The target is a bacteriophage protein: MLNLKAVTAGLATVAALISAPSAHADRVDDYVAAYGQDAICPVLDEYPTNAGILGIVNHLVDSEGFTSYSAGLVIAHSVILFCPKHVSVLRKFADTYNGTRSV

The starting binder is a nanobody, numbered sequentially along its chain: QVQLVESGGGLVQAGGSLRLSCAASGATSILNAITWFRQAPGKEREFVAAVSLVADVTTYLPSVKGRFTISRDNAKNTVYLQMSSLKPEDTAVYYCGGITKDGIRRRDDYKYWGQGTQVTVSS

The two are predicted to dock like this:
Amino acid sequence: MLNLKAVTAGLATVAALISAPSAHADRVDDYVAAYGQDAICPVLDEYPTNAGILGIVNHLVDSEGFTSYSAGLVIAHSVILFCPKHVSVLRKFADTYNGTRSV
Amino acid sequence: QVQLVESGGGLVQAGGSLRLSCAASGATSILNAITWFRQAPGKEREFVAAVSLVADVTTYLPSVKGRFTISRDNAKNTVYLQMSSLKPEDTAVYYCGGITKDGIRRRDDYKYWGQGTQVTVSS
Repeated sequence: MLNLKAVTAGLATVAALISAPSAHADRVDDYVAAYGQDAICPVLDEYPTNAGILGIVNHLVDSEGFTSYSAGLVIAHSVILFCPKHVSVLRKFADTYNGTRSV
Repeated sequence: QVQLVESGGGLVQAGGSLRLSCAASGATSILNAITWFRQAPGKEREFVAAVSLVADVTTYLPSVKGRFTISRDNAKNTVYLQMSSLKPEDTAVYYCGGITKDGIRRRDDYKYWGQGTQVTVSS
């Protein structure tokens, strides 16, 4: 799974792309510090798509034990801090699952 | 171009405190985030903490959480690293680096590093 660099997950709960502080969610903060720049951002560099985001969320949920919500926080904080060019793909993802219908 | 200048380093006993500053000048509107790194002799550069300049988001190396606080003063274009409960293993040259809003971390982005500021923690 990890060697595919694409991870997918169930996702209607990924709400906070740029959030007020979810202050010290230790696992989220620790993961962002360890992997945001060196893993999350490179996957999005290669797969800057809804599928790329789903792939990361699925890995975080299935392999790392995050909830769908906290997986969304990991991705959002990693992008905000380390690869802000991907903010637009996160917004498109959120629009897709926030009540955006068929496209 | 952006210039980053670190200051505030020094010699301190274990358990002490220091506040580092990263002052940005030039075309600072292109900056998205400031990251602190440190490098001890013979070791690779290590991530310490990062702060977004556009959102209320920070993250820390786990070994410094609870001891270090990163903050920003956008009016002064300065980011601070407040270090407390310092340990000998925190001894390093501390660098701040800038991530641009287009999010490209190319070799050119490393030109936005200061000269570093030495932090020495004696036991």

All structures and binding effects here are computed, not measured, and may be mistaken.

The first trial gives the binder isoleucine in place of Thr58 and phenylalanine in place of Gly103, and predicted binding is much weaker. Thr58, in CDR2, only grazes the target's Asp29 and Leu81, while Gly103, in CDR3, lies beside target residues Phe82 to Pro84. The variant has no reliable pose, perhaps because a ring cannot fit there.

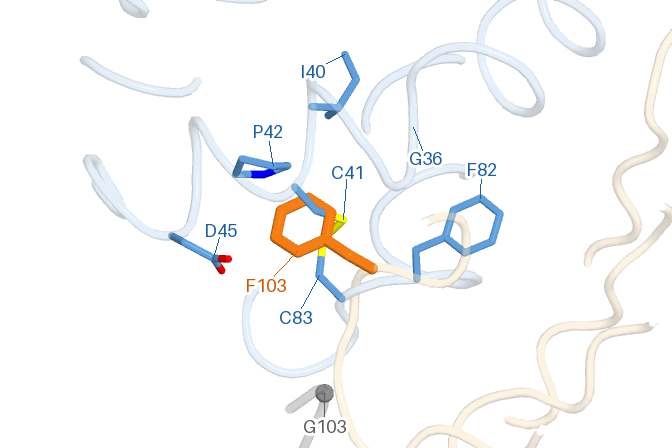
Phenylalanine in place of Gly103, overlaid on the parent pose near Cys41, Phe82 and Cys83, with the old side chain gray, the new orange and the target blue. Throughout, dashed lines are the polar contacts of just the one model drawn; only those that persist from model to model count as bonds in the text.

Isoleucine in place of both Val57 and Gly103 is predicted to be severely damaging. Val57 in CDR2 rests against the target's His77, Ile80 and Leu81. Isoleucine keeps the hydrophobic character but adds bulk at both sites, and no dependable complex emerges.

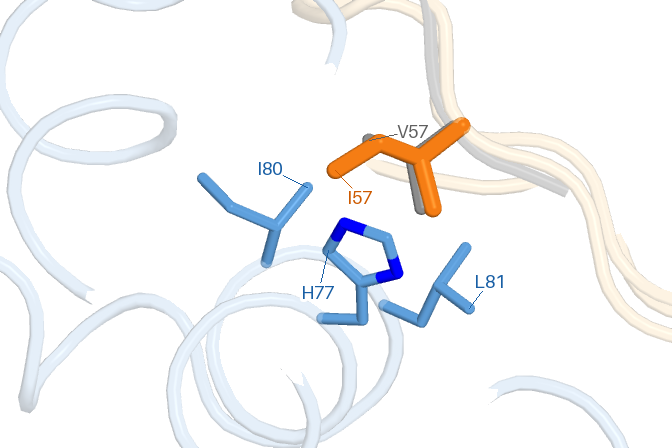
Isoleucine in place of Val57, with the target's His77, Ile80 and Leu81.

Serine in place of both Thr59 and Asp102 is strongly disfavored by the calculation. Thr59 hydrogen-bonds to the target backbone at Asp29 and Ala33 and nestles against Val32, Ala33 and Leu81, whereas Asp102 just brushes target Lys85. The pose becomes uncertain; losing a packing methyl group or a charge near lysine could be responsible.

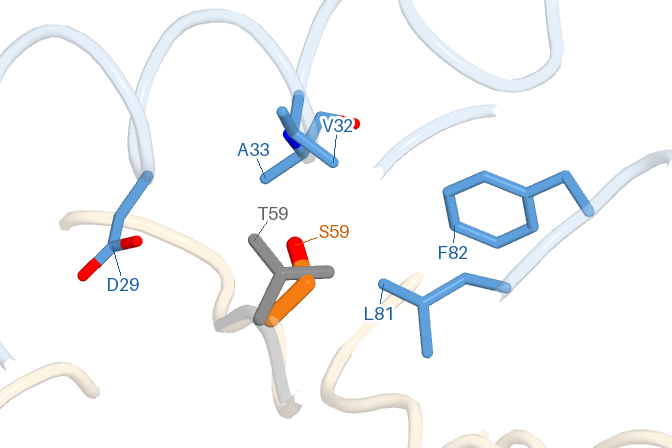
Serine in place of Thr59, overlaid on the parent pose near the target's Asp29, Val32, Ala33 and Leu81.

With serine in place of both Thr58 and Asp102, the nanobody is expected to be a far weaker binder. Neither original residue makes much contact, so the contacts do not explain why the modelled pose becomes unreliable.

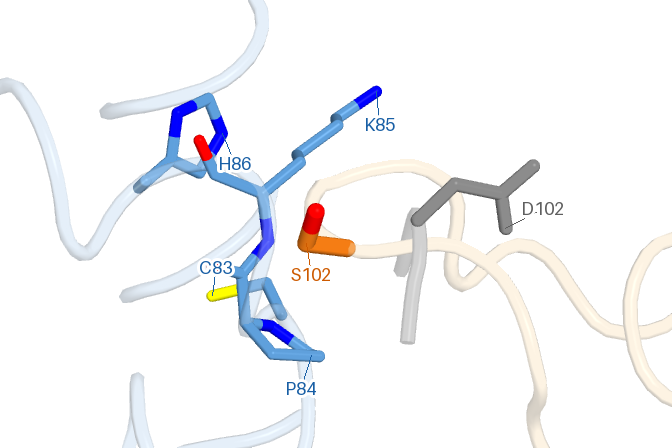
Serine in place of Asp102, overlaid on the parent pose near the target's Pro84 and Lys85.

Glycine in place of both Thr100 and Lys101 is predicted to be tolerated, with little net change. These CDR3 positions skim the target around Pro84 and Lys85 before and after. Binder Ala33 and Ile99 gain packing on Leu81 and Pro84, but Asn32 and Thr59 lose hydrogen bonds to the target backbone at Ile80 and Ala33. The starting design remains the parent sequence.

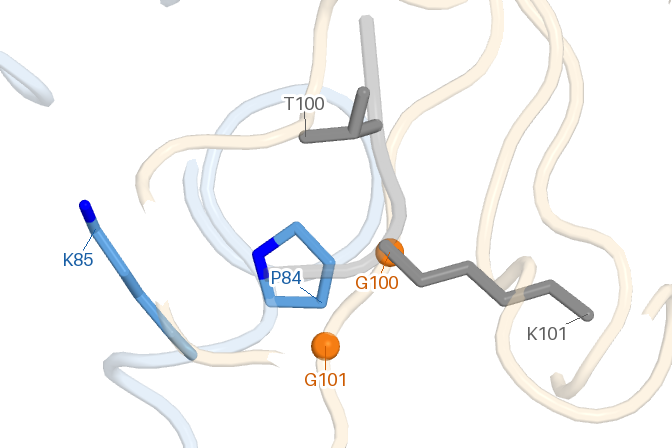
Glycine in place of Thr100 and Lys101, beside the target's Pro84 and Lys85.

Serine in place of Asp102, with lysine in place of Arg105, is predicted to diminish binding sharply. Arg105 makes only glancing contact with target Gln37, and lysine preserves its charge, yet no credible pose results. The recurring loss of Asp102 is suspect, though that mutation is never tested alone.

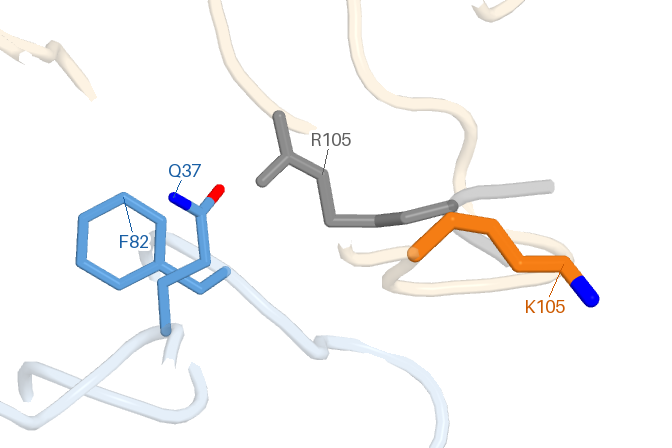
Lysine in place of Arg105, overlaid on the parent pose near the target's Gln37 and Phe82.

Serine in place of Lys101, with valine in place of Ile104, is predicted to boost binding. Both positions, previously at most lightly engaged, now form backbone-to-backbone hydrogen bonds, Ser101 with target Lys85 and Val104 with Phe82. Smaller side chains may let the main chains approach, and removing a positive charge near Lys85 could help. Binder Ala33 and Tyr110 gain packing on Leu81 and Gln37, while Asn32 loses its bond to Ile80. This becomes the parent sequence.

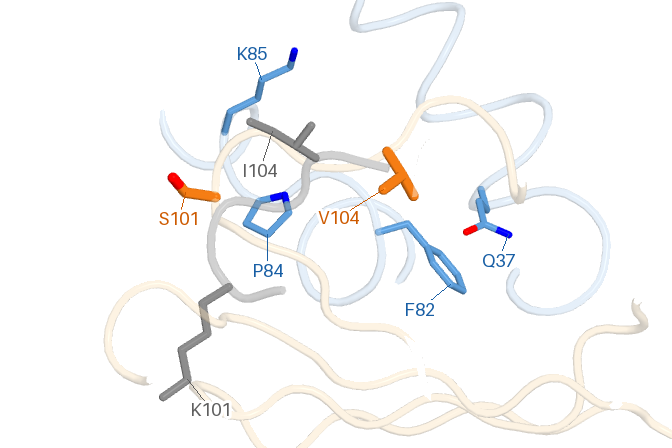
Serine in place of Lys101 and valine in place of Ile104, with the target's Phe82, Pro84 and Lys85.

Phenylalanine in place of Asn32, with valine in place of Ile99, is predicted to be advantageous. Position 32 in CDR1 still lies on target Pro84, now with an aromatic face, often a good partner for proline. Val99 retains isoleucine's contacts with Phe82 and Pro84. Binder Ala50 and Val104 gain packing on Leu81 and Phe82, although Tyr110 slips from Gln37. Both mutations are carried forward.

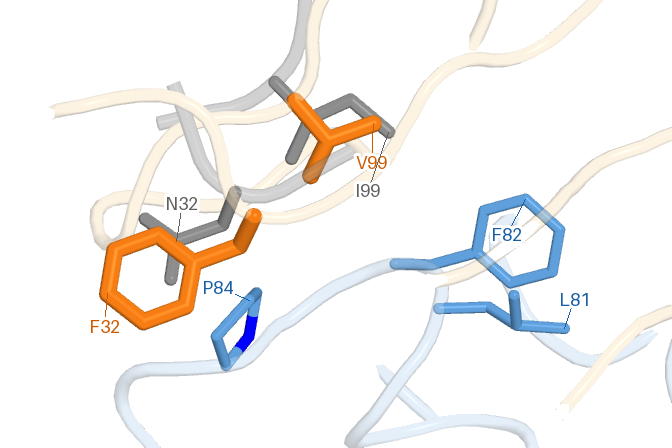
Phenylalanine in place of Asn32 and valine in place of Ile99, with the target's Leu81, Phe82 and Pro84.

For tyrosine in place of both binder Ala33 and Val99, predicted binding is far weaker. These small residues sit directly on the target's Leu81, Phe82 and Pro84. Two large rings probably overfill the space, and no trustworthy pose is found.

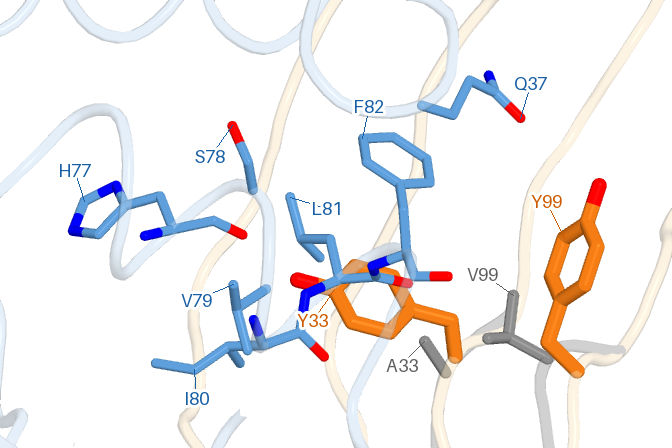
Tyrosine in place of Ala33 and Val99, overlaid on the parent pose near the target's Ile80, Leu81 and Phe82.

The calculation heavily disfavors valine in place of Gly103 with histidine in place of Arg105. In the current parent sequence, Arg105 leans on target Pro42 and forms a salt bridge with Asp45. Shorter, mostly neutral histidine is ill suited to that role, and valine may crowd position 103. The binder's placement becomes uncertain.

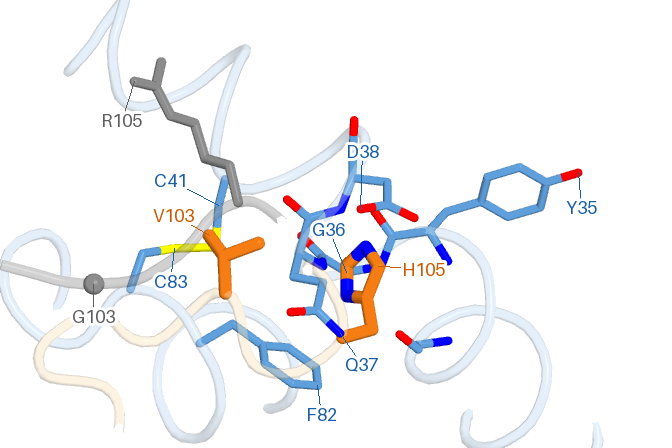
Valine in place of Gly103 and histidine in place of Arg105, overlaid on the parent pose near the target's Gln37, Cys41 and Phe82.

Phenylalanine in place of Val54, with leucine in place of Ser101, is expected to give a much weaker binder. Position 54 in CDR2 has no lasting target contact either way. Leu101 packs against target Lys85 but gives up the backbone hydrogen bond, and binder Ala50 and Val104 lose their packing on Leu81 and Phe82.

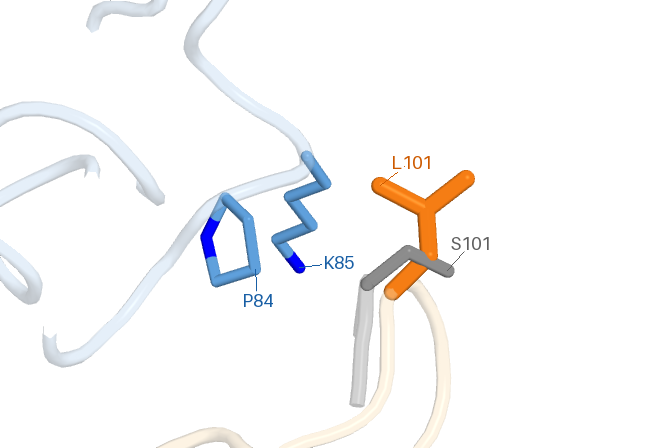
Leucine in place of Ser101, beside the target's Pro84 and Lys85.

Methionine in place of Ile34, with glycine in place of Arg106, is favored by the calculation. Position 34 in CDR1 makes no steady target contact before or after. Arg106 only skirts the target's Gln37 and Asp38, whereas Gly106 bonds backbone to backbone with Gln37, perhaps thanks to glycine's flexibility. Binder Tyr110 regains packing on Gln37, and Val99 leaves Pro84. The pair joins the parent sequence.

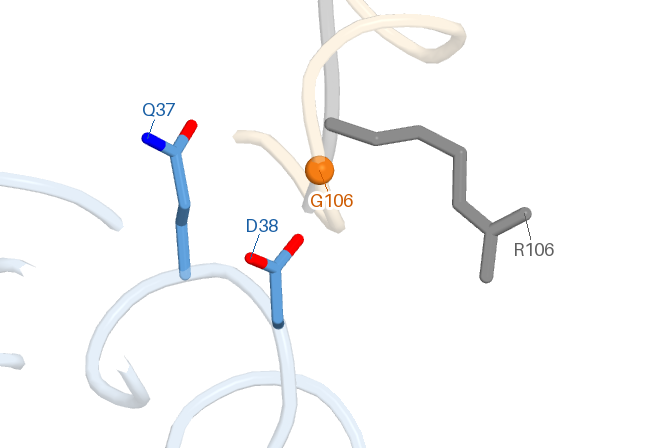
Glycine in place of Arg106, beside the target's Gln37 and Asp38.

Valine in place of Ser52, with lysine in place of Gly103, is predicted to be highly damaging. Ser52 in CDR2 lies at the edge of the target's Ile80 and Leu81. Both replacements add volume close to the target, which may be why no convincing complex forms.

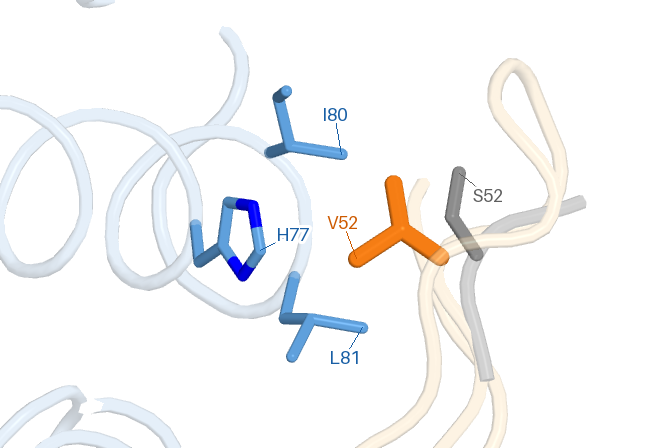
Valine in place of Ser52, overlaid on the parent pose near the target's His77, Ile80 and Leu81.

Alanine in place of Gly103, with serine in place of Tyr110, is predicted to diminish binding greatly. Ser110 loses tyrosine's hydrogen bond and packing with target Gln37, and Ala103 merely brushes Lys85. Binder Val99 regains Pro84, but Val104 loses both its bond and its packing with Phe82, and Lys65 its bond to Asp26. Even a methyl group at 103 may disturb the loop, though the tyrosine's removal clouds that reading.

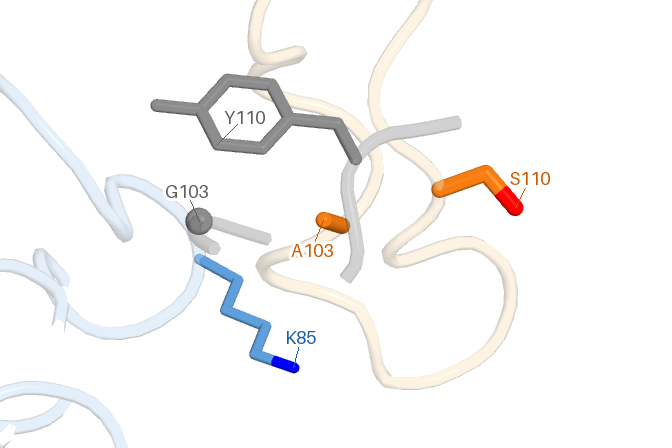
Alanine in place of Gly103 and serine in place of Tyr110, with the old binder overlaid on the new pose near the target's Lys85.

Predicted binding falls steeply with tyrosine in place of Ser101 and histidine in place of Tyr110. Tyr101 trades the backbone bond for packing on the target's Pro84 and Lys85, and His110 does not hold Gln37. The pose shifts, giving binder Val54, Val99 and Asp109 new contacts but parting Val104 from Phe82 and Arg105 from Pro42.

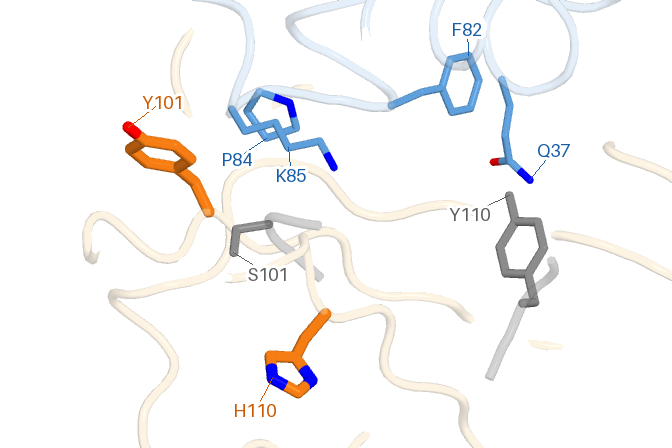
Tyrosine in place of Ser101 and histidine in place of Tyr110, with the target's Gln37, Pro84 and Lys85.

Asparagine in place of Val57, with glutamine in place of Tyr110, is strongly disfavored by the calculation. A polar amide probably suits the target's greasy Ile80 and Leu81 poorly, and glutamine lacks the ring that rests on Gln37. No reliable pose remains.

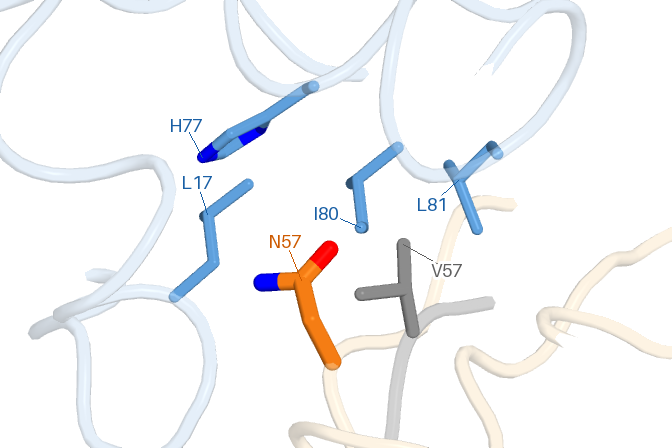
Asparagine in place of Val57, with the target's His77, Ile80 and Leu81.

A nanobody with leucine in place of Ala33 and valine in place of Ser52 is expected to be a far weaker binder. Both positions adjoin target Leu81, and the pose again becomes doubtful. Hydrophobic character seems of little use where room is lacking.

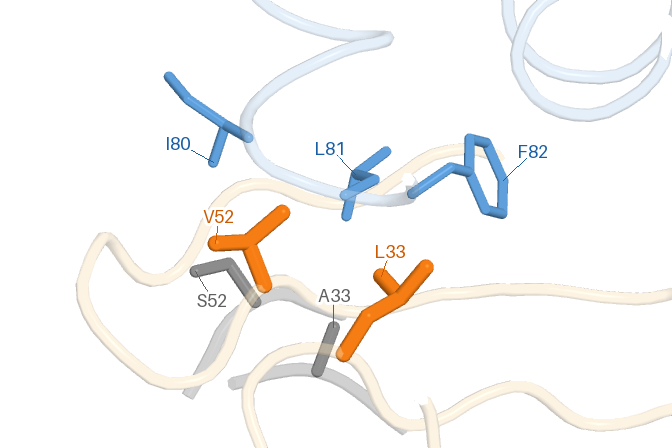
Leucine in place of Ala33 and valine in place of Ser52, overlaid on the parent pose near the target's Ile80, Leu81 and Phe82.

Leucine in place of Ser101, with serine in place of Gly106, is predicted to be very damaging. The backbone-to-backbone bonds with target Lys85 and Gln37 disappear, and Arg105 leaves Pro42. Leu101 packs on Pro84 and Lys85, binder Asp102 hydrogen-bonds to Lys85, and Arg107 forms a salt bridge with Asp38, but these gains apparently do not compensate.

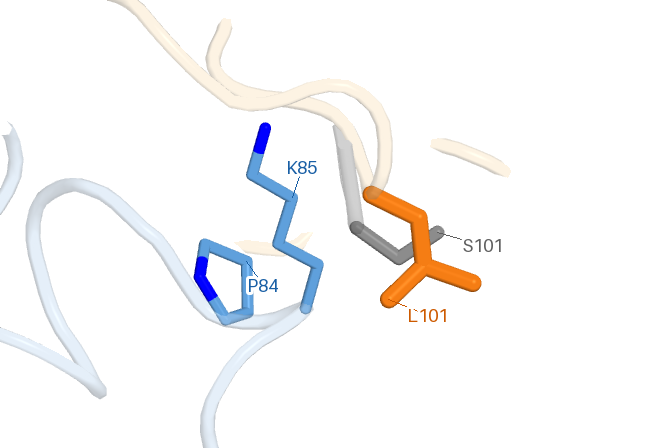
Leucine in place of Ser101, with the old binder overlaid on the new pose near the target's Pro84 and Lys85.

The best design carries Phe32, Met34, Val99, Ser101, Val104 and Gly106, and its predicted binding is far stronger than the starting design's: QVQLVESGGGLVQAGGSLRLSCAASGATSILFAMTWFRQAPGKEREFVAAVSLVADVTTYLPSVKGRFTISRDNAKNTVYLQMSSLKPEDTAVYYCGGVTSDGVRGRDDYKYWGQGTQVTVSS

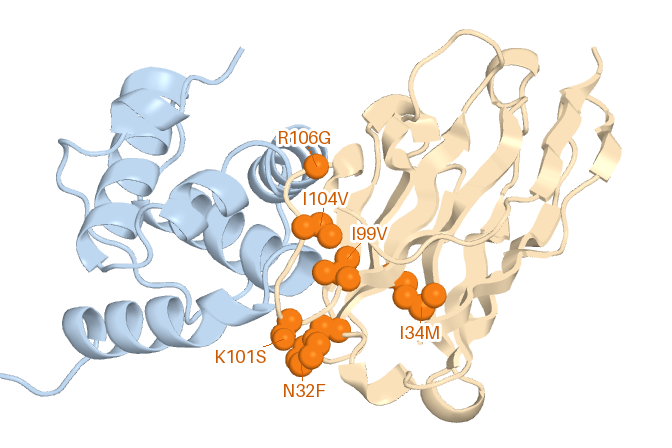
The final complex, target pale blue and binder pale orange, with side chains that differ from the start shown as orange spheres.

The predictions favor a close fit around the target's hydrophobic Ile80, Leu81 and Phe82, supplied by the binder's compact Ala33, Ala50, Val57, Thr59, Val99 and Val104 and by framework Phe47, with aromatic Phe32 on Pro84. Thr59 also lends its hydroxyl to the target backbone. At the margins, the favored design places positive Lys65 and Arg105 against the target's Asp30 and Asp45, and tyrosine at 110 against Gln37. In CDR3 it uses small residues, Ser101, Val104 and Gly106, whose main chain pairs with that of Lys85, Phe82 and Gln37.

Because mutations come in pairs, individual contributions remain uncertain. Still, the predictions favor keeping Gly103, Asp102 and Tyr110, and avoiding added bulk at binder positions 33, 52, 57 and 99, or large hydrophobic side chains at 101 that exchange a backbone hydrogen bond for surface packing.